# Redesigning a minibinder against an Acinetobacter DUF6966 protein

The target is a DUF6966 domain-containing protein from Acinetobacter.

Target sequence: MENESLESIIEKLIALFEEFDLKNWEKAYSDMLLCLKEDPEYAKYQLRINFGGMGSFNDLILHRDGVPLIEENDYLNELRKQLYAYLT

Starting minibinder: PAFLYEGYDSPAEAYREDMKLKIIYLMMTARRDGEPPPFSREDLEFLADLIRDDPEDARRLFEAAQ

Predicted complex (target, then binder):
Amino acid sequence: MENESLESIIEKLIALFEEFDLKNWEKAYSDMLLCLKEDPEYAKYQLRINFGGMGSFNDLILHRDGVPLIEENDYLNELRKQLYAYLT
Amino acid sequence: PAFLYEGYDSPAEAYREDMKLKIIYLMMTARRDGEPPPFSREDLEFLADLIRDDPEDARRLFEAAQ
């Protein structure tokens, strides 16, 4: 079952970005999902560097009106962990 | 890349706001779970800097985590 793999994780992340109107993250990850089929090593490298740097994907906290959401961030943390495992 | 700065003027502003939210989240979930907050060294250094440089914002952060 390949679809719970890297592609499925990215699709779930895109859905979260759409839900929270994070258009730049949504577009970036949608682009990498498409790129994964044509140049998987490039796509993985680009996703991997998102875990480093100030204000990176690793720093993202889902919130509404400045208040962090609990269950949604627990889910995001699980997806980040799964994604990182595929990229390393 | 520009997508790292969703709704902020700079990477430093994005980081600052995300770090505040992260710390609130960690405190809230730690209280839910009955555990001490799992602050990293980076989290603690940020808190120390915030308390020193902007104590009213630090107070607001701790109040939001109540």

All structures and binding effects here are computational estimates that experiments would have to confirm.

## Round 1: L21V and R32Y

In the binder's first helix, L21 nestles among target I61, H63, G66 and P68, while R32 forms a salt bridge with target D74. Substituting both is predicted to impair binding severely.

No reliable binding arrangement emerges. Valine has less reach than leucine and tyrosine has no positive charge, so either could be responsible.

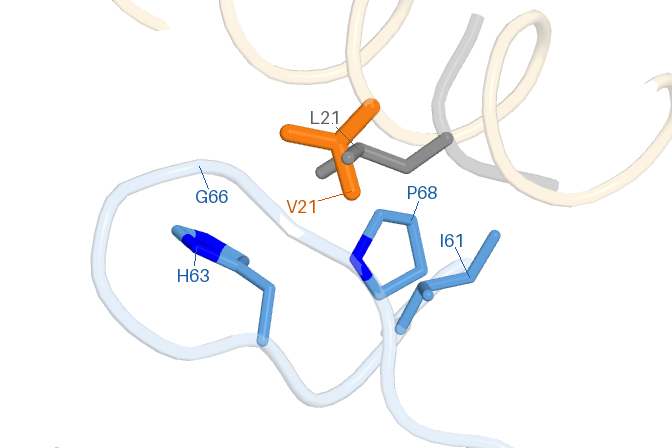
L21V beside target I61, H63, G66 and P68, with the old side chain gray, the new one orange and target residues blue. Each close-up shows one of several predicted models, with close polar atoms joined by dashes; the description keeps to bonds found in a majority of the models.

## Round 2: F3A, Y15R, Y25M and R32K

Binder F3 has no consistent target contact, Y15 touches M54, and R32 pairs with D74. Y25 lies against target P68, I70 and N73 and hydrogen-bonds to D74 and N77. The set is predicted to be highly damaging.

The complex cannot be modelled with confidence. Methionine lacks tyrosine's ring and hydroxyl, a plausible cost, though three other substitutions share suspicion.

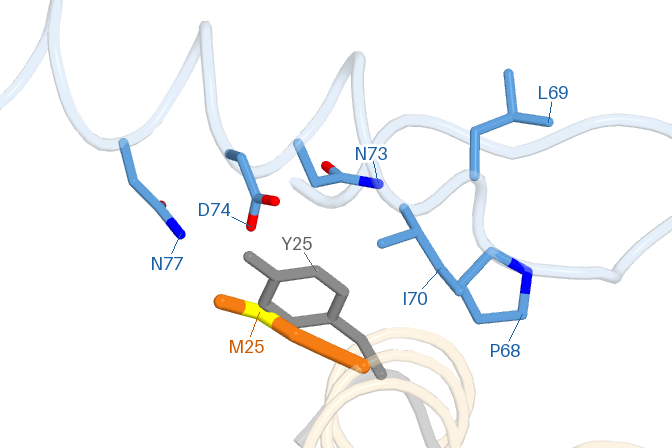
Y25M, overlaid on the earlier design's pose, near target P68, I70, D74 and N77.

## Round 3: E6A and Y25M

E6, in the binder's opening loop, touches target L22 and N24 and hydrogen-bonds to the backbone of K23 and N24. Replacing it along with Y25, the partner of target D74 and N77, is predicted to impair binding greatly.

The binder's placement is uncertain. Neither new side chain can reproduce the old hydrogen bonds, so two separate anchors may be lost.

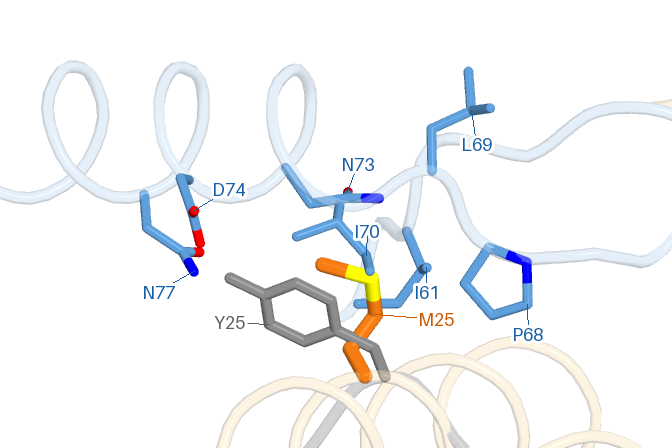
Y25M, superimposed on the earlier pose, with target P68, I70, N73, D74 and N77.

## Round 4: F3L, L4I, L21W and R32E

Binder F3 lacks a regular partner, L4 touches target W25, L21 occupies the I61–P68 patch, and R32 pairs with D74. These substitutions are predicted to be very damaging.

No convincing pose results. Tryptophan may crowd the patch, and glutamate could repel D74.

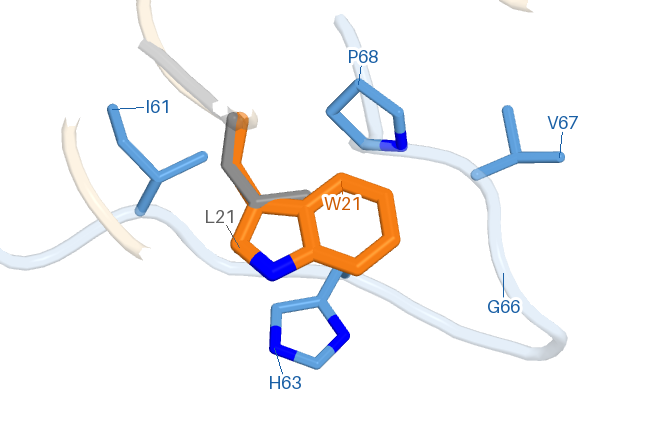
L21W among target I61, H63, G66, V67 and P68.

## Round 5: E6A and Y25Q

Binder E6 hydrogen-bonds to the target's K23–N24 backbone, and Y25 to D74 and N77. A large impairment of binding is predicted for this pair.

The model finds no dependable pose. Glutamine can form hydrogen bonds, but evidently does not rescue a design missing both the tyrosine ring and the glutamate.

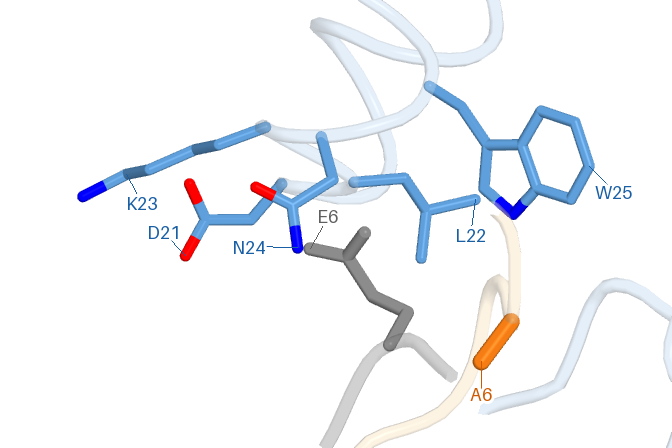
E6A, placed on the earlier pose, beside target D21 through W25.

## Round 6: D18T and M28Q

In the first helix, D18 touches target D59 and M28 touches target I70. The substitutions are predicted to be tolerated, with binding about unchanged.

Q28 still meets I70, T18 only grazes D59, and binder L4 loses target W25. Both sites seem to allow some variation, but the starting sequence remains the working design.

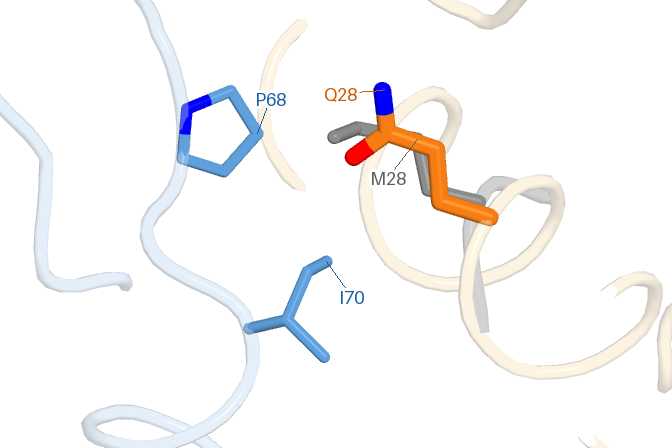
M28Q next to target P68 and I70.

## Round 7: Y5I and I24L

Binder Y5 makes no persistent target contact, while I24 rests against target P68. Changing them is predicted to impair binding.

The variant has no trustworthy pose. Leucine is a conservative replacement for isoleucine, and the starting contacts do not explain the loss.

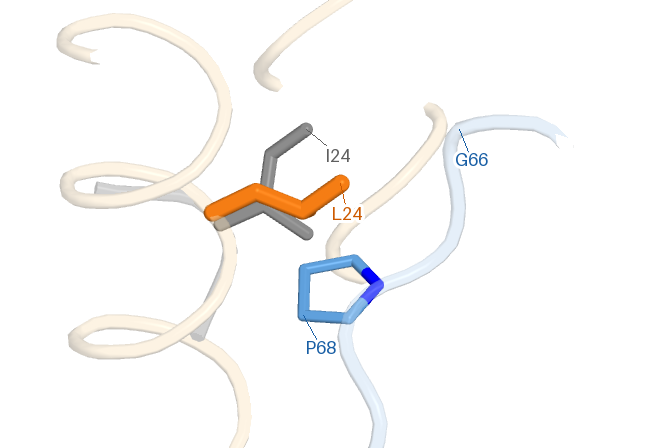
I24L near target G66 and P68.

## Round 8: K22L and Y25R

Binder K22 lies against target I61, and Y25 spans P68, I70, N73, D74 and N77. The prediction is that this pair is strongly damaging.

Docking is again unresolved. Arginine might pair with D74, but probably cannot mimic tyrosine's fit; losing the charge of K22 may also matter.

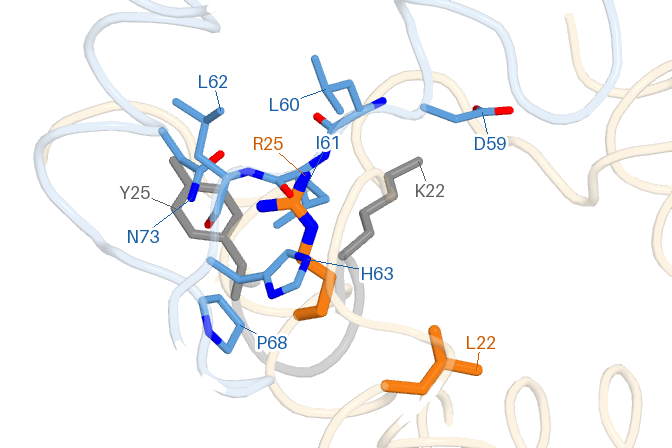
Y25R and K22L, laid over the earlier pose, with target D59 through H63, P68 and N73.

## Round 9: D18M and E42R

Binder D18 touches target D59, while E42, in the second helix, has no steady partner. Together the substitutions are predicted to improve binding, and both enter the working design.

M18 reaches target L60 and I61, and R42 forms a salt bridge with D59. Removing two negative charges and adding a positive one probably suits this acidic spot, and methionine adds nonpolar contact.

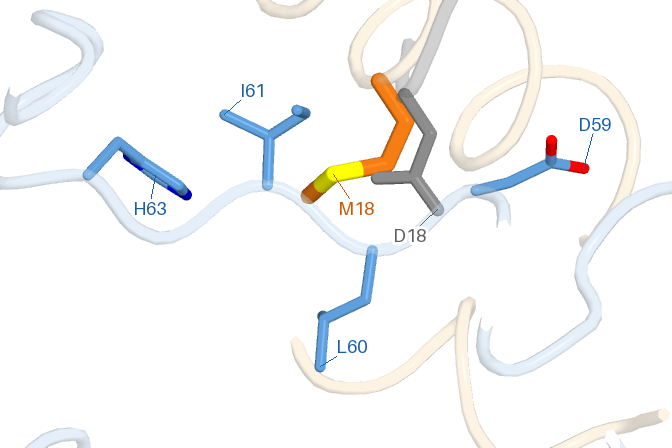
D18M beside target D59, L60, I61 and H63.

## Round 10: M18T and R42K

The working design's M18 contacts target L60 and I61, and R42 pairs with D59. Shortening both side chains is predicted to be damaging.

K42 keeps the salt bridge, but T18 touches D59 instead of the hydrophobic pair. That lost contact may contribute in this sequence, although neither substitution is tested alone.

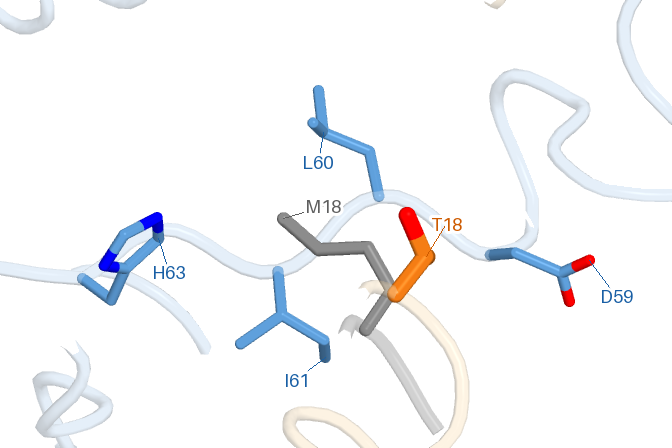
M18T near target D59, L60, I61 and H63.

## Round 11: P1V, E6D, L21A and I24L

Binder P1 brushes target G55 and S56, E6 touches N24, L21 covers the I61–P68 patch, and I24 meets P68. The combination is predicted to impair binding.

V1 has no lasting contact, D6 touches target L22 and W25 and bonds to the K23 backbone, and L24 retains P68. A21 keeps I61 and H63 but loses G66 and P68, suggesting that alanine underfills the site. Gains elsewhere, including a salt bridge from binder K22 to D59, do not compensate.

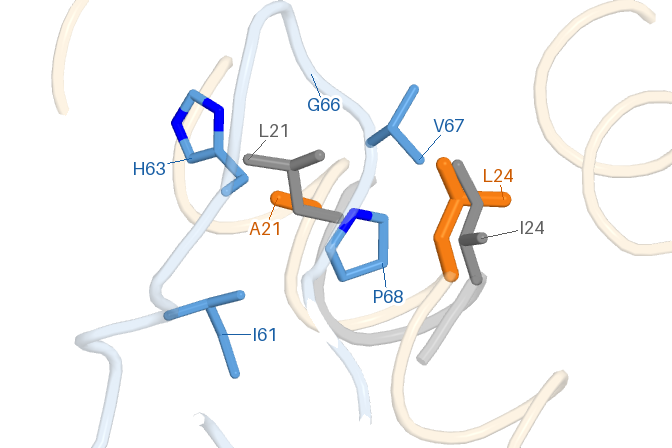
L21A and I24L against target I61, H63, G66, V67 and P68.

## Round 12: Y25S and R42K

Binder Y25 hydrogen-bonds to target D74 and N77 and covers neighboring residues, while R42 pairs with D59. Weaker binding is predicted after these substitutions.

S25 retains only P68, and K42 disengages. Binder T29 also loses I70 and R32 loses D74, though M18 gains D59. Serine has a hydroxyl, but seems too short to hold this end of the helix in place.

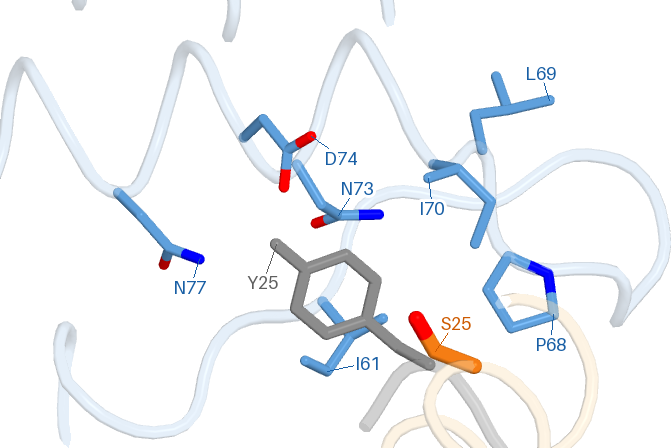
Y25S with target P68, I70, N73, D74 and N77.

## Round 13: L21F and T29F

Binder L21 sits against target I61, H63, G66 and P68, and T29 against I70. Introducing two phenylalanines is predicted to be disadvantageous.

F21 keeps the same partners and binder K22 gains a salt bridge with D59, but F29 leaves I70 and only skims D74. The rings may fit less well, though the contacts give no firm explanation.

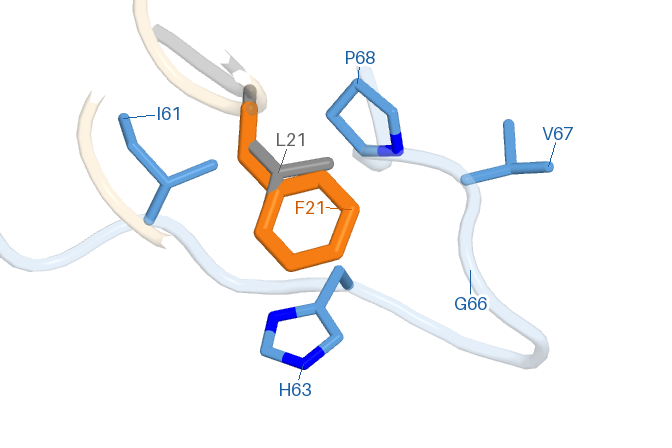
L21F among target I61, H63, G66, V67 and P68.

## Round 14: Y15I and R42K

Binder Y15 now touches target M54 and D59, and R42 pairs with D59. This pair of substitutions is predicted to be advantageous and joins the working design.

I15 contacts M54 and G55, while K42 keeps the salt bridge and adds M54. Binder M19 also gains M54, L4 reaches target A28, and Y5 hydrogen-bonds to the G55 backbone. The smaller isoleucine may let the target's loop settle closer. R42K also appeared in two unsuccessful variants, so its value may depend on its neighbors.

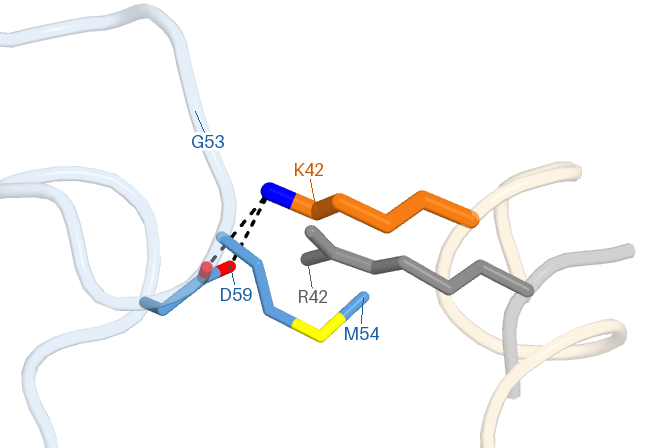
R42K beside target G53, M54 and D59.

## Round 15: M18T, T29V, A30G and L61V

Binder M18 contacts target L60 and I61, and T29 touches I70. Binder A30 and L61, the latter in the third helix, have no consistent target contacts. The set is predicted to improve binding, and all four are carried forward.

T18 meets D59, V29 only brushes I70, and G30 and V61 remain out of contact. Binder M28 gains P68 and R32 gains I70, hinting at a better-seated helix. No single substitution can be credited, but methionine at 18 is evidently dispensable here.

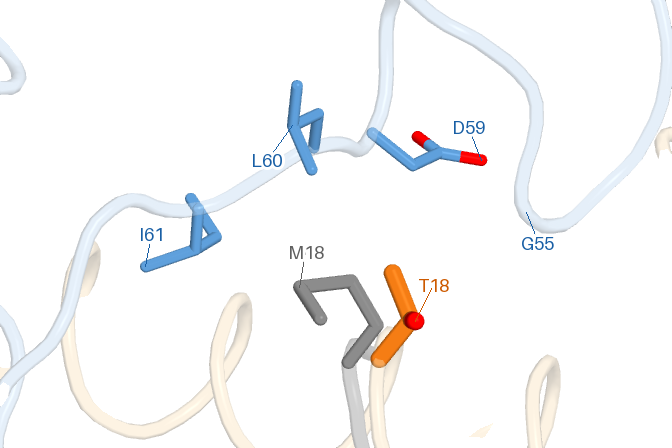
M18T near target G55, D59, L60 and I61.

## Round 16: L4V, R32E, K42R and F46E

Binder L4 contacts target N24, W25 and A28, with a backbone hydrogen bond to N24. R32 touches I70 and pairs with D74, K42 pairs with D59, and both K42 and F46 touch M54. These substitutions are predicted to impair binding drastically.

No credible pose remains. E32 could repel D74 and E46 removes a nonpolar partner of M54, making them likelier causes than arginine at 42, which worked earlier.

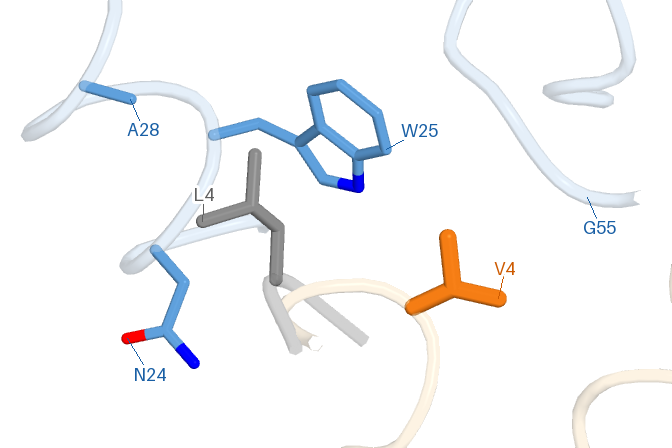
L4V, mapped onto the earlier pose, with target N24, W25, A28 and G55.

## Round 17: F3L, E6W, I24F and F46D

Binder F3 grazes target N24, E6 bonds to the K23–N24 backbone, I24 touches P68, and F46 touches M54. Severe damage to binding is predicted.

The binder cannot be placed reliably. Tryptophan cannot accept hydrogen bonds as glutamate does, phenylalanine may crowd P68, and aspartate is a poor match for M54.

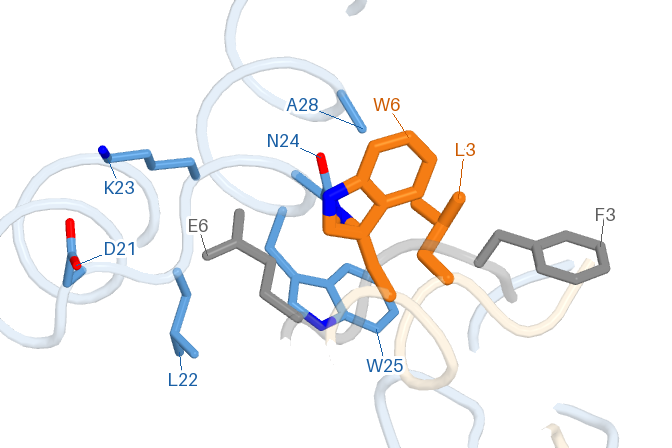
E6W and F3L beside target D21 through W25 and A28.

## What the predictions favor

The best design is the one from round 15, which is predicted to bind far better than the start. It carries Y15I, D18T, T29V, A30G, E42K and L61V.

Final sequence: PAFLYEGYDSPAEAIRETMKLKIIYLMMVGRRDGEPPPFSRKDLEFLADLIRDDPEDARRVFEAAQ

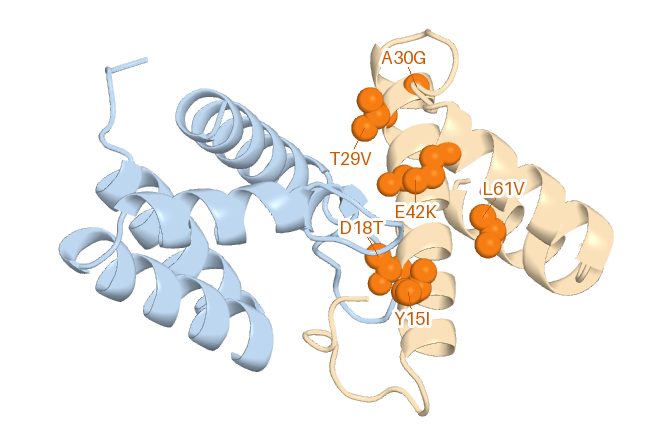
The final complex, with the target pale blue, the binder pale orange and side chains that differ from the start as orange spheres.

The predictions favor keeping the core of the binder's first helix: a medium-sized hydrophobic L21 against target I61, H63, G66 and P68, and Y25, whose ring covers P68 and I70 while its hydroxyl reaches D74 and N77. Binder I24 and M28 add nonpolar contact alongside. In the opening loop, L4 and Y5 meet target W25, Y5 bonds to the G55–S56 backbone, and E6 to the K23–N24 backbone.

The target's acidic residues favor positive partners: binder R32 for D74, and K22 and K42 for D59. Binder D43 remains near D59, a possible repulsion left untested. Target M54 favors nonpolar neighbors, supplied by I15, M19 and F46, while position 18 accepts methionine or threonine depending on context.

The predictions argue against replacing binder E6 or Y25, resizing L21, or putting acidic residues at 32 or 46. Because every round combines substitutions, these preferences are inferred from recurring patterns rather than isolated tests.